The target is a tetratricopeptide repeat protein from Orientia tsutsugamushi: MYAFYSLLSIFSLILNWRYYNKGICLSKLEQYKEAIESFDLAIKYKPNHANAYCNKGVCLYKLGQHQEVIVNFDLAIKYDPNNGTLYKLINILRQEIAGIKK

The starting design is a 67-residue minibinder: ERSRRRRERRLRELDEEVKKIDASSSSSGSSGDSRAFLYMLLKFVRELIEQNLASDEEREERRRRLQ

Structure prediction before any mutation:
């Protein structure tokens, strides 16, 4: 029974890693819609993957969907709460996004 | 002008965060992926601020020509 649970955990980590890296590659190709789909799959297999939420937020910003950007940045902070640099960077992004709304 | 000074302050704050990331380079282990991610996010934030600075300069110049 324990070997079965360990194997499932390994598969989830592998799938999360593959979909996360696919999302990164798609984002570099400026295929932001497809990148978001890949990040969503990564999140499916690791729901607390802070970097996936943050990269999804960047892709949403590139698509002009600014309302959803903040939700994903908040999730990134939630799942990496001891990262003061991340918190500061996201706080700056919030202020810049708020300034652009007009 | 206040917008420009605020954004220039934010650029300086980003430079300080880069120094913090560099200073933590002696703390090894799994932090390598986290640092690469933070540098990428920093680059994105800097590009956004720089785009907004350029936009502010265009609006100010357009305003000066009209006035």
């Amino acid at each position: 029974m324990y070997a079965f649970y360990s194997l499932l955990s390994i598969f989830s980590l592998i799938l999360n890693w593959r979909y996360y890296n696919k999302g990164i590659c798609l984002s570099k190709l400026e295929q932001y819609k497809e990148a978001i789909e890949s990040f969503d799959l990564a999140i499916k297999y690791k729901p607390n993957h802070a970097n996936a939420y943050c990269n999804k937020g960047v892709c949403l910003y590139k698509l002009g969907q600014h309302q959803e950007v903040i939700v994903n940045f908040d999730l990134a902070i939630k799942y990496d709460p001891n990262n003061g640099t991340l918190y500061k960077l996201i706080n700056i992004l919030r202020q810049e996004i708020a300034g652009i709304k007009k | 002008e206040r917008s420009r000074r605020r954004r220039e302050r934010r650029l300086r704050e980003l430079d300080e965060e880069v120094k913090k990331i560099d200073a933590s380079s002696s703390s090894s282990g799994s932090s390598g992926d986290s640092r690469a991610f933070l540098y990428m996010l920093l680059k994105f934030v800097r590009e956004l601020i720089e785009q907004n600075l350029a936009s502010d300069e265009e609006r100010e110049e357009r305003r000066r020509r009209l006035q």

The site is mostly helical. The binder's second helix covers a largely nonpolar patch including target C54, V58, Y61, L86, L89 and L93, while its first helix meets target T85, K88, I92, Q95 and E96. All structures and effects on binding here come from computation, not experiment. Each variant is built on and compared with the template, the best design so far.

## Variant 1

Problem: Would L14F be expected to raise or lower binding?

Solution: Lower it sharply, most likely. Binder L14, in the first helix, only grazes target L89 and I92. With phenylalanine the complex cannot be modelled reliably, perhaps because the rigid ring lacks room. The starting design remains the template.

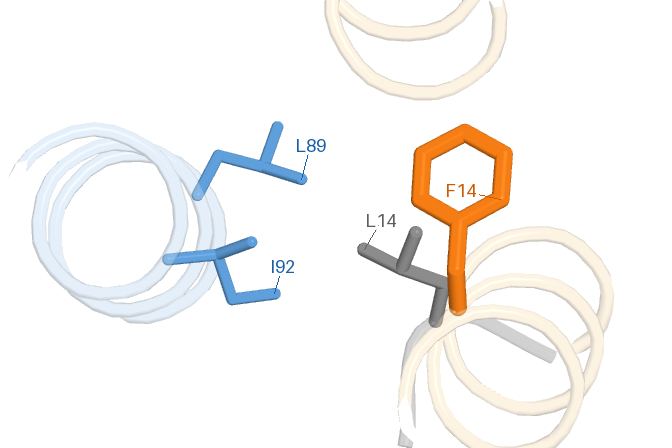
L14F beside target L89 and I92, with the old side chain gray, the new one orange and target residues blue. Only one of the repeated predictions is pictured each time, with dashes for its possible hydrogen bonds; the text counts only contacts that most of the models share.

## Variant 2

Problem: Is S34Q predicted to bind better, worse or the same?

Solution: Better. Binder S34, in the second helix, has no lasting target contact, whereas glutamine hydrogen-bonds to target N51. The longer side chain probably brings its amide within reach of that polar partner. S34Q joins the template.

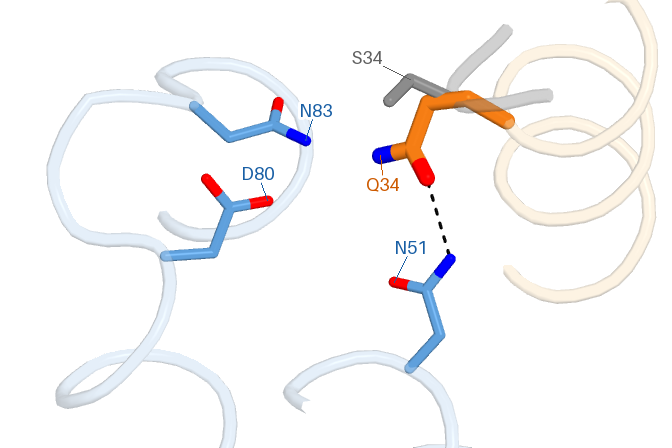
S34Q with target N51, D80 and N83.

## Variant 3

Problem: Does F44W improve or worsen predicted binding?

Solution: It worsens it. Binder F44, in the second helix, nestles against target V58, Y61, K62 and L93. Tryptophan leaves the binder's placement uncertain, suggesting that its larger ring system does not fit there. F44 stays.

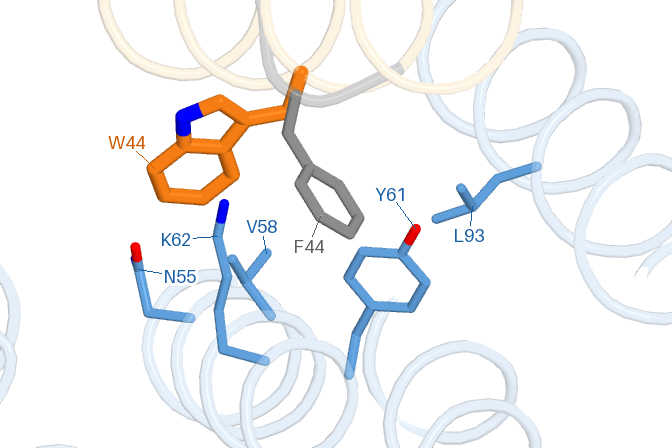
F44W with target N55, V58, Y61, K62 and L93.

## Variant 4

Problem: Is R10H expected to bind worse?

Solution: No, better. Binder R10, in the first helix, lies along target I92, Q95 and E96, hydrogen-bonding to Q95 and forming a salt bridge with E96. The shorter, usually neutral histidine keeps only the I92 contact, so the contacts do not explain the gain. R10H enters the template.

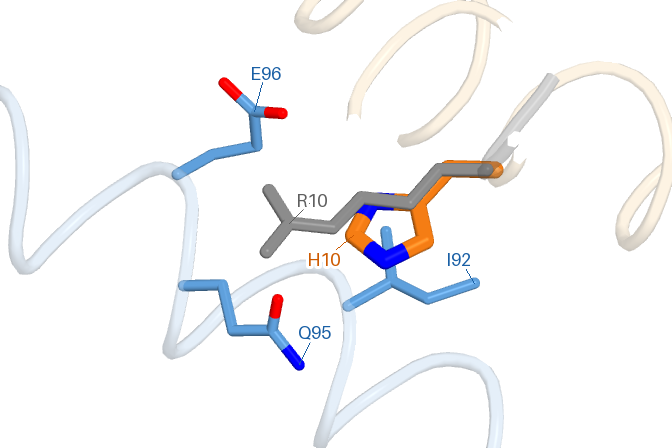
R10H with target I92, Q95 and E96.

## Variant 5

Problem: Should F37I, L41F and L48V together bind worse than the template?

Solution: Yes, they are predicted to. All sit in the binder's second helix. I37 keeps target N51 but loses C54, N55 and L86. F41 adds target V58, F73, L86, I90 and L93 to leucine's C54 and L89, while V48 adds L93 to Y61 and E96. Binder E47 also pairs with target K62. More contacts evidently need not mean a better fit, though no single replacement can be blamed. None is kept.

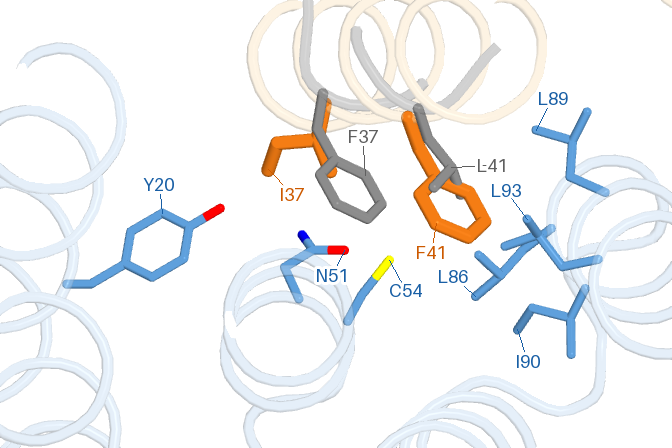
L41F and F37I with target residues including N51, C54, L86 and L89.

## Variant 6

Problem: Would L42V be expected to raise or lower binding?

Solution: Neither, most likely. Both side chains touch target L89 from the second helix, although binder V45 loses its own L89 contact. A smaller nonpolar group seems sufficient at 42. The template is unchanged.

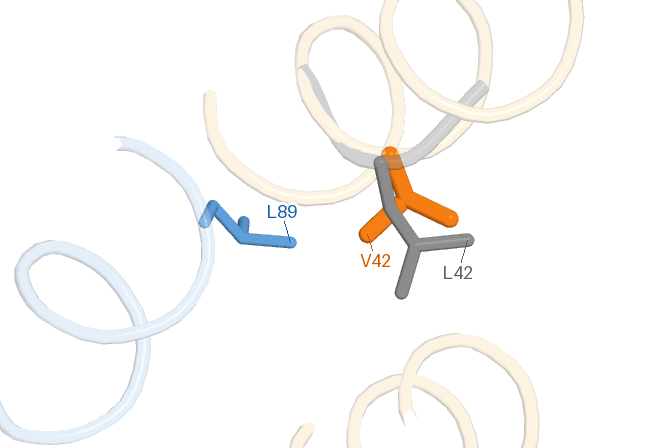
L42V beside target L89.

## Variant 7

Problem: Is the I21M, F37L and L41V variant predicted to bind better, worse or the same?

Solution: Much worse. Binder I21 rests on target T85, which methionine only brushes. L37 retains target N51, C54 and N55 but loses L86, and V41 trades C54 for F73. Binder L38 gains target N83, while V45 loses L89. Shrinking two neighboring nonpolar side chains may loosen the core, but the replacements are not separated here. All are dropped.

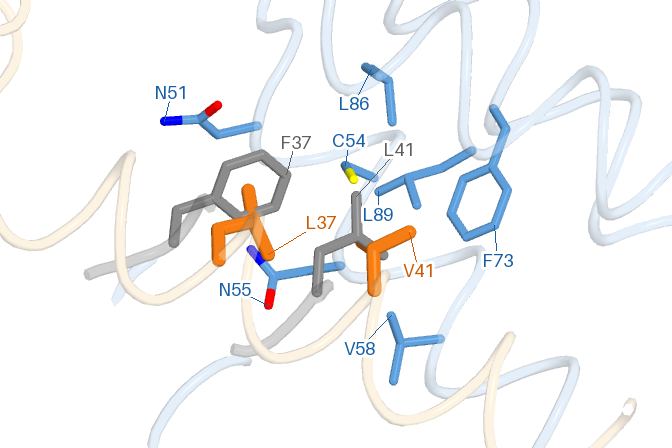
F37L and L41V with target residues including N51, C54, F73, L86 and L89.

## Variant 8

Problem: Do R7Y, L38Y and N52G together improve or worsen predicted binding?

Solution: They worsen it. Binder Y7 still touches target E96 but cannot form arginine's salt bridge, and G52 loses asparagine's hydrogen bond to it. Y38 keeps target T85 but exchanges nonpolar L86 for a hydrogen bond to N83. Elsewhere, binder I21, F37 and L48 lose contacts, while R6, H10 and E47 gain polar ones. The losses may outweigh the gains, with each replacement's share unknown. The template stands.

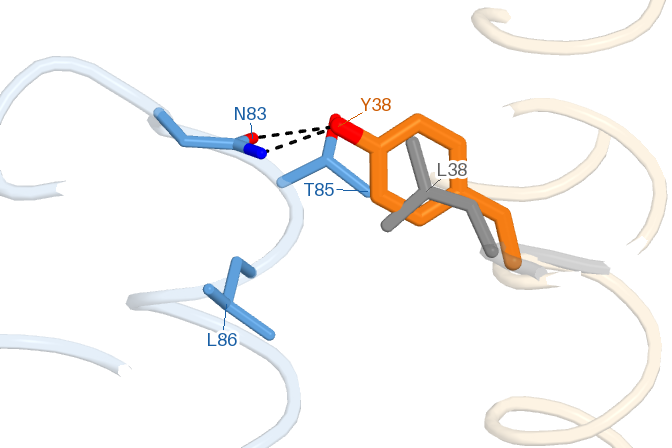
L38Y with target N83, T85 and L86.

## Variant 9

Problem: Is I49H expected to bind worse?

Solution: Yes, far worse. Binder I49, in the second helix, leans against target E96. Histidine hydrogen-bonds to E96 instead, as does H10, but binder R7 loses its salt bridge there. The ring may disturb the arrangement around this glutamate, and new salt bridges to target K62 and K88 apparently do not compensate. I49H is discarded.

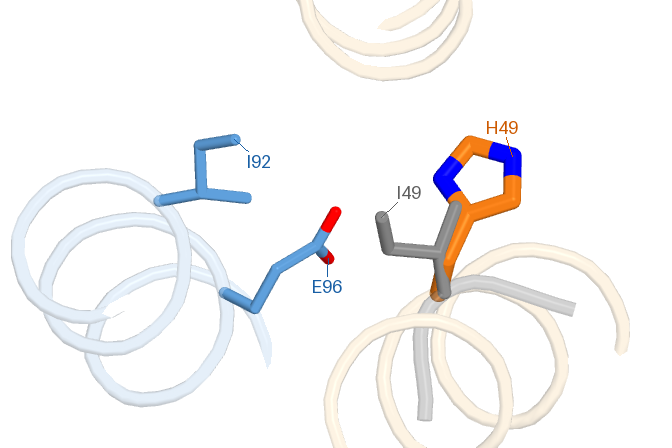
I49H with target I92 and E96.

## Variant 10

Problem: Should K20E bind worse than the template?

Solution: No, it is predicted to bind about equally. Binder K20, in the first helix, has no persistent contact in the template, and glutamate merely skims target T85. Charge probably matters little so far toward the edge. K20 stays.

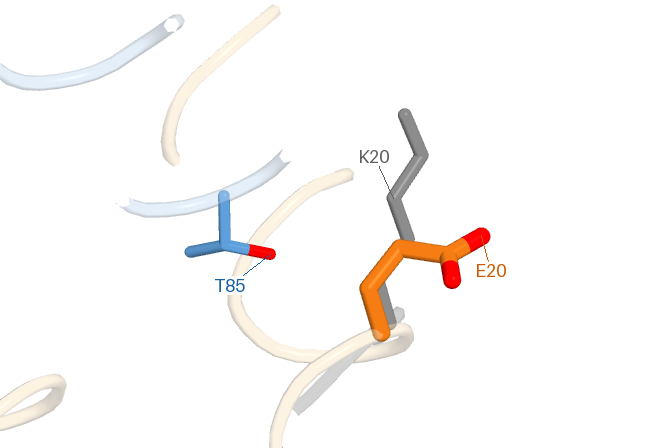
K20E near target T85.

## Variant 11

Problem: Would Q34R be expected to raise or lower binding?

Solution: Lower it, most likely. Arginine gives up the hydrogen bond from binder Q34 to target N51 and only grazes D80 and N83. Binder F37 also loses target N55. Since serine likewise lacks that bond and fares worse than glutamine, the N51 pairing probably matters more than length. Q34 is retained.

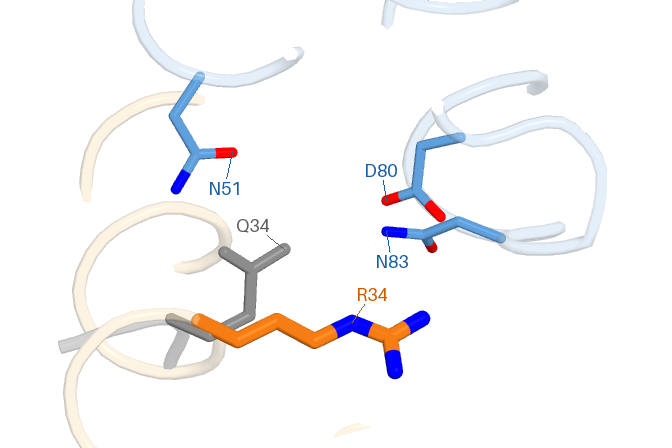
Q34R with target N51, D80 and N83.

## Variant 12

Problem: Is S24Q predicted to bind better, worse or the same?

Solution: About the same. Binder S24, late in the first helix, does not engage the target, and glutamine just reaches target T85. A salt bridge appears between binder E13 and target K88, without evident benefit. The template keeps S24.

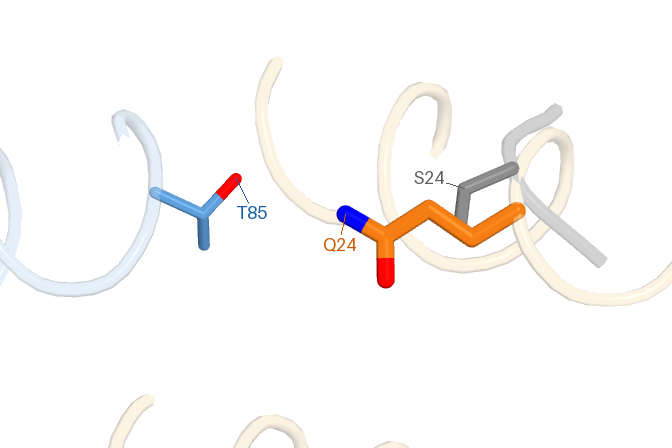
S24Q near target T85.

## Variant 13

Problem: Does F37M improve or worsen predicted binding?

Solution: Neither; it looks neutral. Binder M37 keeps target N51 and C54 but loses N55 and L86, and V45 loses L89. Meanwhile binder M40 reaches target N55 and V58, and L41 reaches F73. These neighbors may make up for the missing ring. F37 stays.

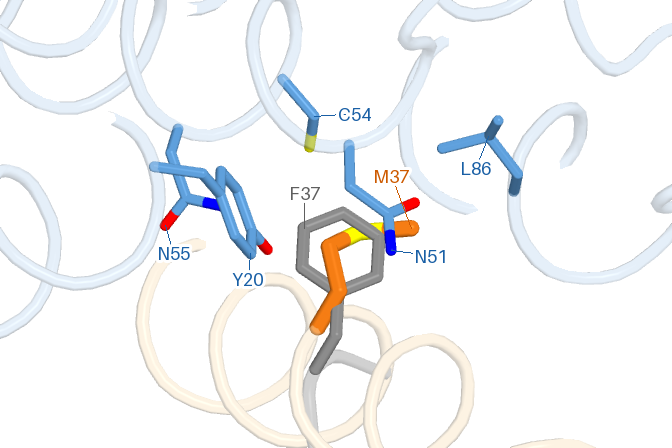
F37M with target Y20, N51, C54, N55 and L86.

## Variant 14

Problem: Is I21R expected to bind worse?

Solution: Yes, worse. Binder I21's nonpolar contact with target T85 becomes a hydrogen bond, and binder L38 loses target L86. A compact, branched side chain may seat this edge better than a long, flexible one. I21R is not adopted.

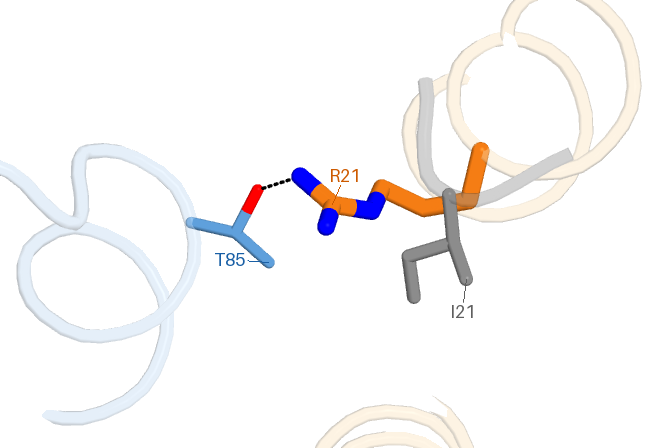
I21R beside target T85.

## Variant 15

Problem: Should L42V, V45A and I49T together bind worse than the template?

Solution: No, they are predicted to bind better. All shrink side chains in the binder's second helix. V42 keeps target L89, A45 keeps L93 while releasing L89 and I92, and T49 still touches E96. Binder H10 gains a hydrogen bond to target E96 and E13 a salt bridge to K88, while R7 keeps its E96 salt bridge but lies less closely against it. Less bulk may let the helices settle better. L42V alone is neutral, which hints at 45 or 49, though neither is isolated. All three join the template.

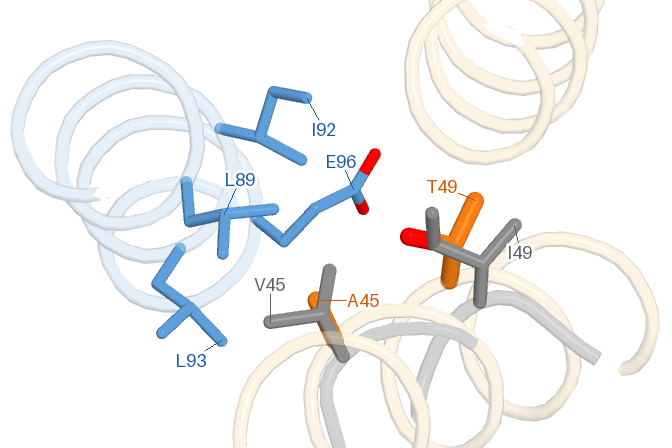
V45A and I49T with target L89, I92, L93 and E96.

## Variant 16

Problem: Would E17L be expected to raise or lower binding?

Solution: Neither, most likely. Binder E17, in the first helix, touches target T85, K88 and L89 and hydrogen-bonds to T85. Leucine covers the same residues without the bond, while binder L38 loses target L86. Covering this surface may matter more than polarity. E17 stays.

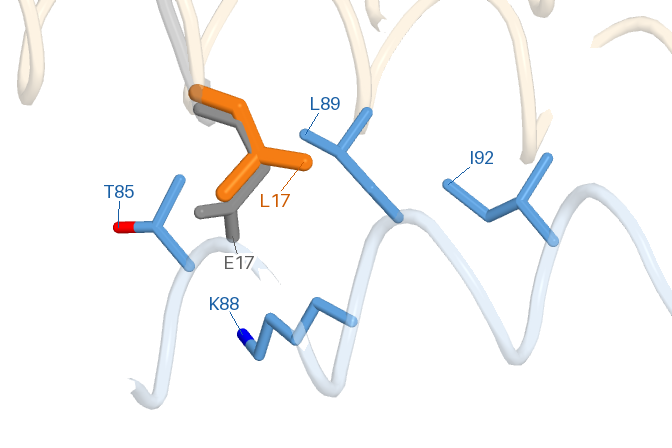
E17L with target T85, K88, L89 and I92.

## Variant 17

Problem: On the current template, is S24Q predicted to bind better, worse or the same?

Solution: The same, roughly. Binder Q24 again only brushes target T85 where serine makes no contact, so the position looks peripheral in both templates. It is not carried forward.

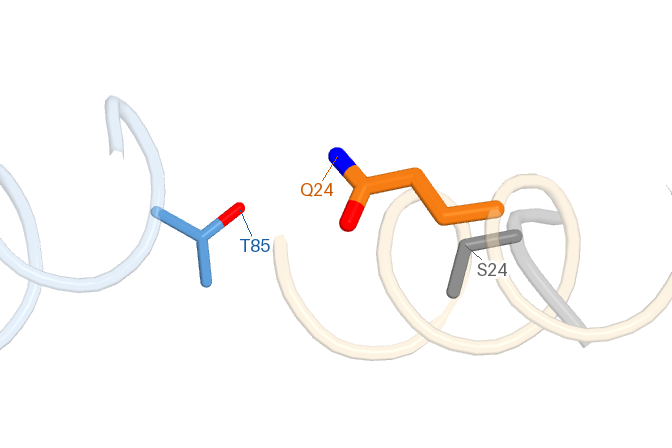
S24Q near target T85.

## Variant 18

Problem: Do R7Y, K19A and S26A together improve or worsen predicted binding?

Solution: Neither, apparently. Binder Y7 rests against target E96 in place of arginine's salt bridge, and binder R6 forms one instead, possibly compensating. Positions 19 and 26 stay clear of the target before and after. The template is unchanged.

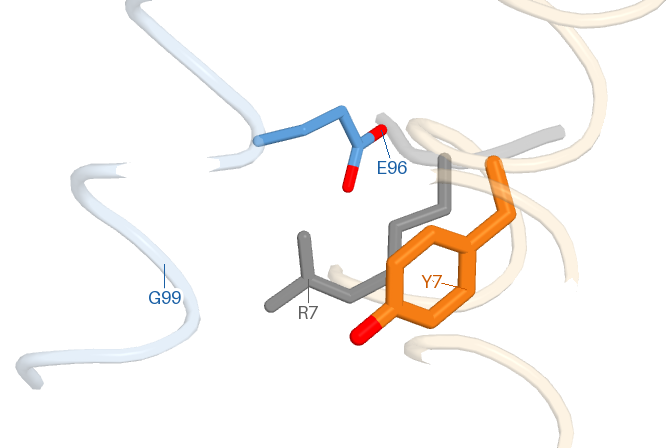
R7Y with target E96 and G99.

## Variant 19

Problem: Is E61A expected to bind worse?

Solution: No, about equally. Binder position 61, late in the second helix, makes no lasting target contact as glutamate or alanine, which probably explains the tolerance. Binder L38 loses target L86 without apparent cost. E61 stays.

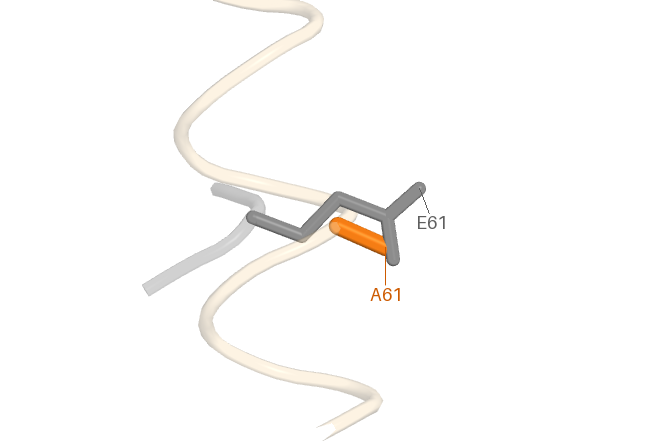
E61A, with no target residue close enough to be drawn.

## What the target wants

The best design carries R10H, S34Q, L42V, V45A and I49T: ERSRRRRERHLRELDEEVKKIDASSSSSGSSGDQRAFLYMLVKFARELTEQNLASDEEREERRRRLQ

Its interface is modelled with confidence, and it is predicted to bind far better than the starting design.

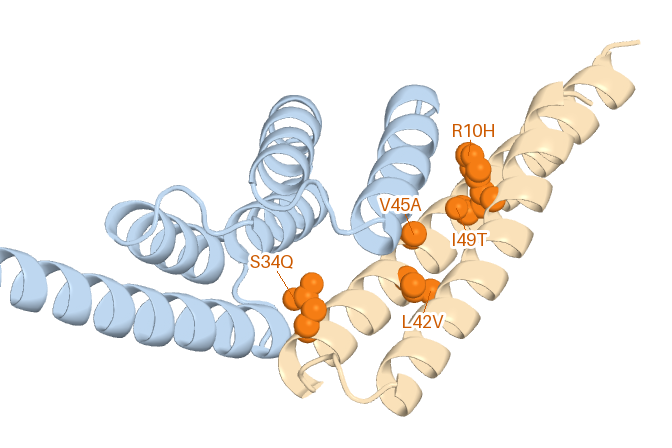
The final complex, with the target pale blue, the binder pale orange and side chains changed from the start as orange spheres.

The predictions favor a nonpolar core of well-matched size. Binder F37, L38, L41, F44 and L48 cover the target patch running from C54 and L86 through L89 and L93 to Y61, with methionine also tolerated at 37. Beside them, the smaller V42, A45 and T49 are favored as a set. The first helix contributes L14 against target I92 and I21 against T85.

Around this core, the predictions favor glutamine at binder 34 to pair with target N51, and histidine at 10, which in the final design hydrogen-bonds to target Q95 and E96. Binder R7 and N52 also engage E96, and E13 pairs with target K88. Binder positions 17, 20, 24 and 61 tolerate the replacements tried.

The models argue against added bulk at binder 14 and 44, histidine at 49, and arginine at 21 or 34. Both combinations that alter 37 and 41 together also fare worse. A new hydrogen bond or a wider spread of contacts does not by itself predict stronger binding to this target.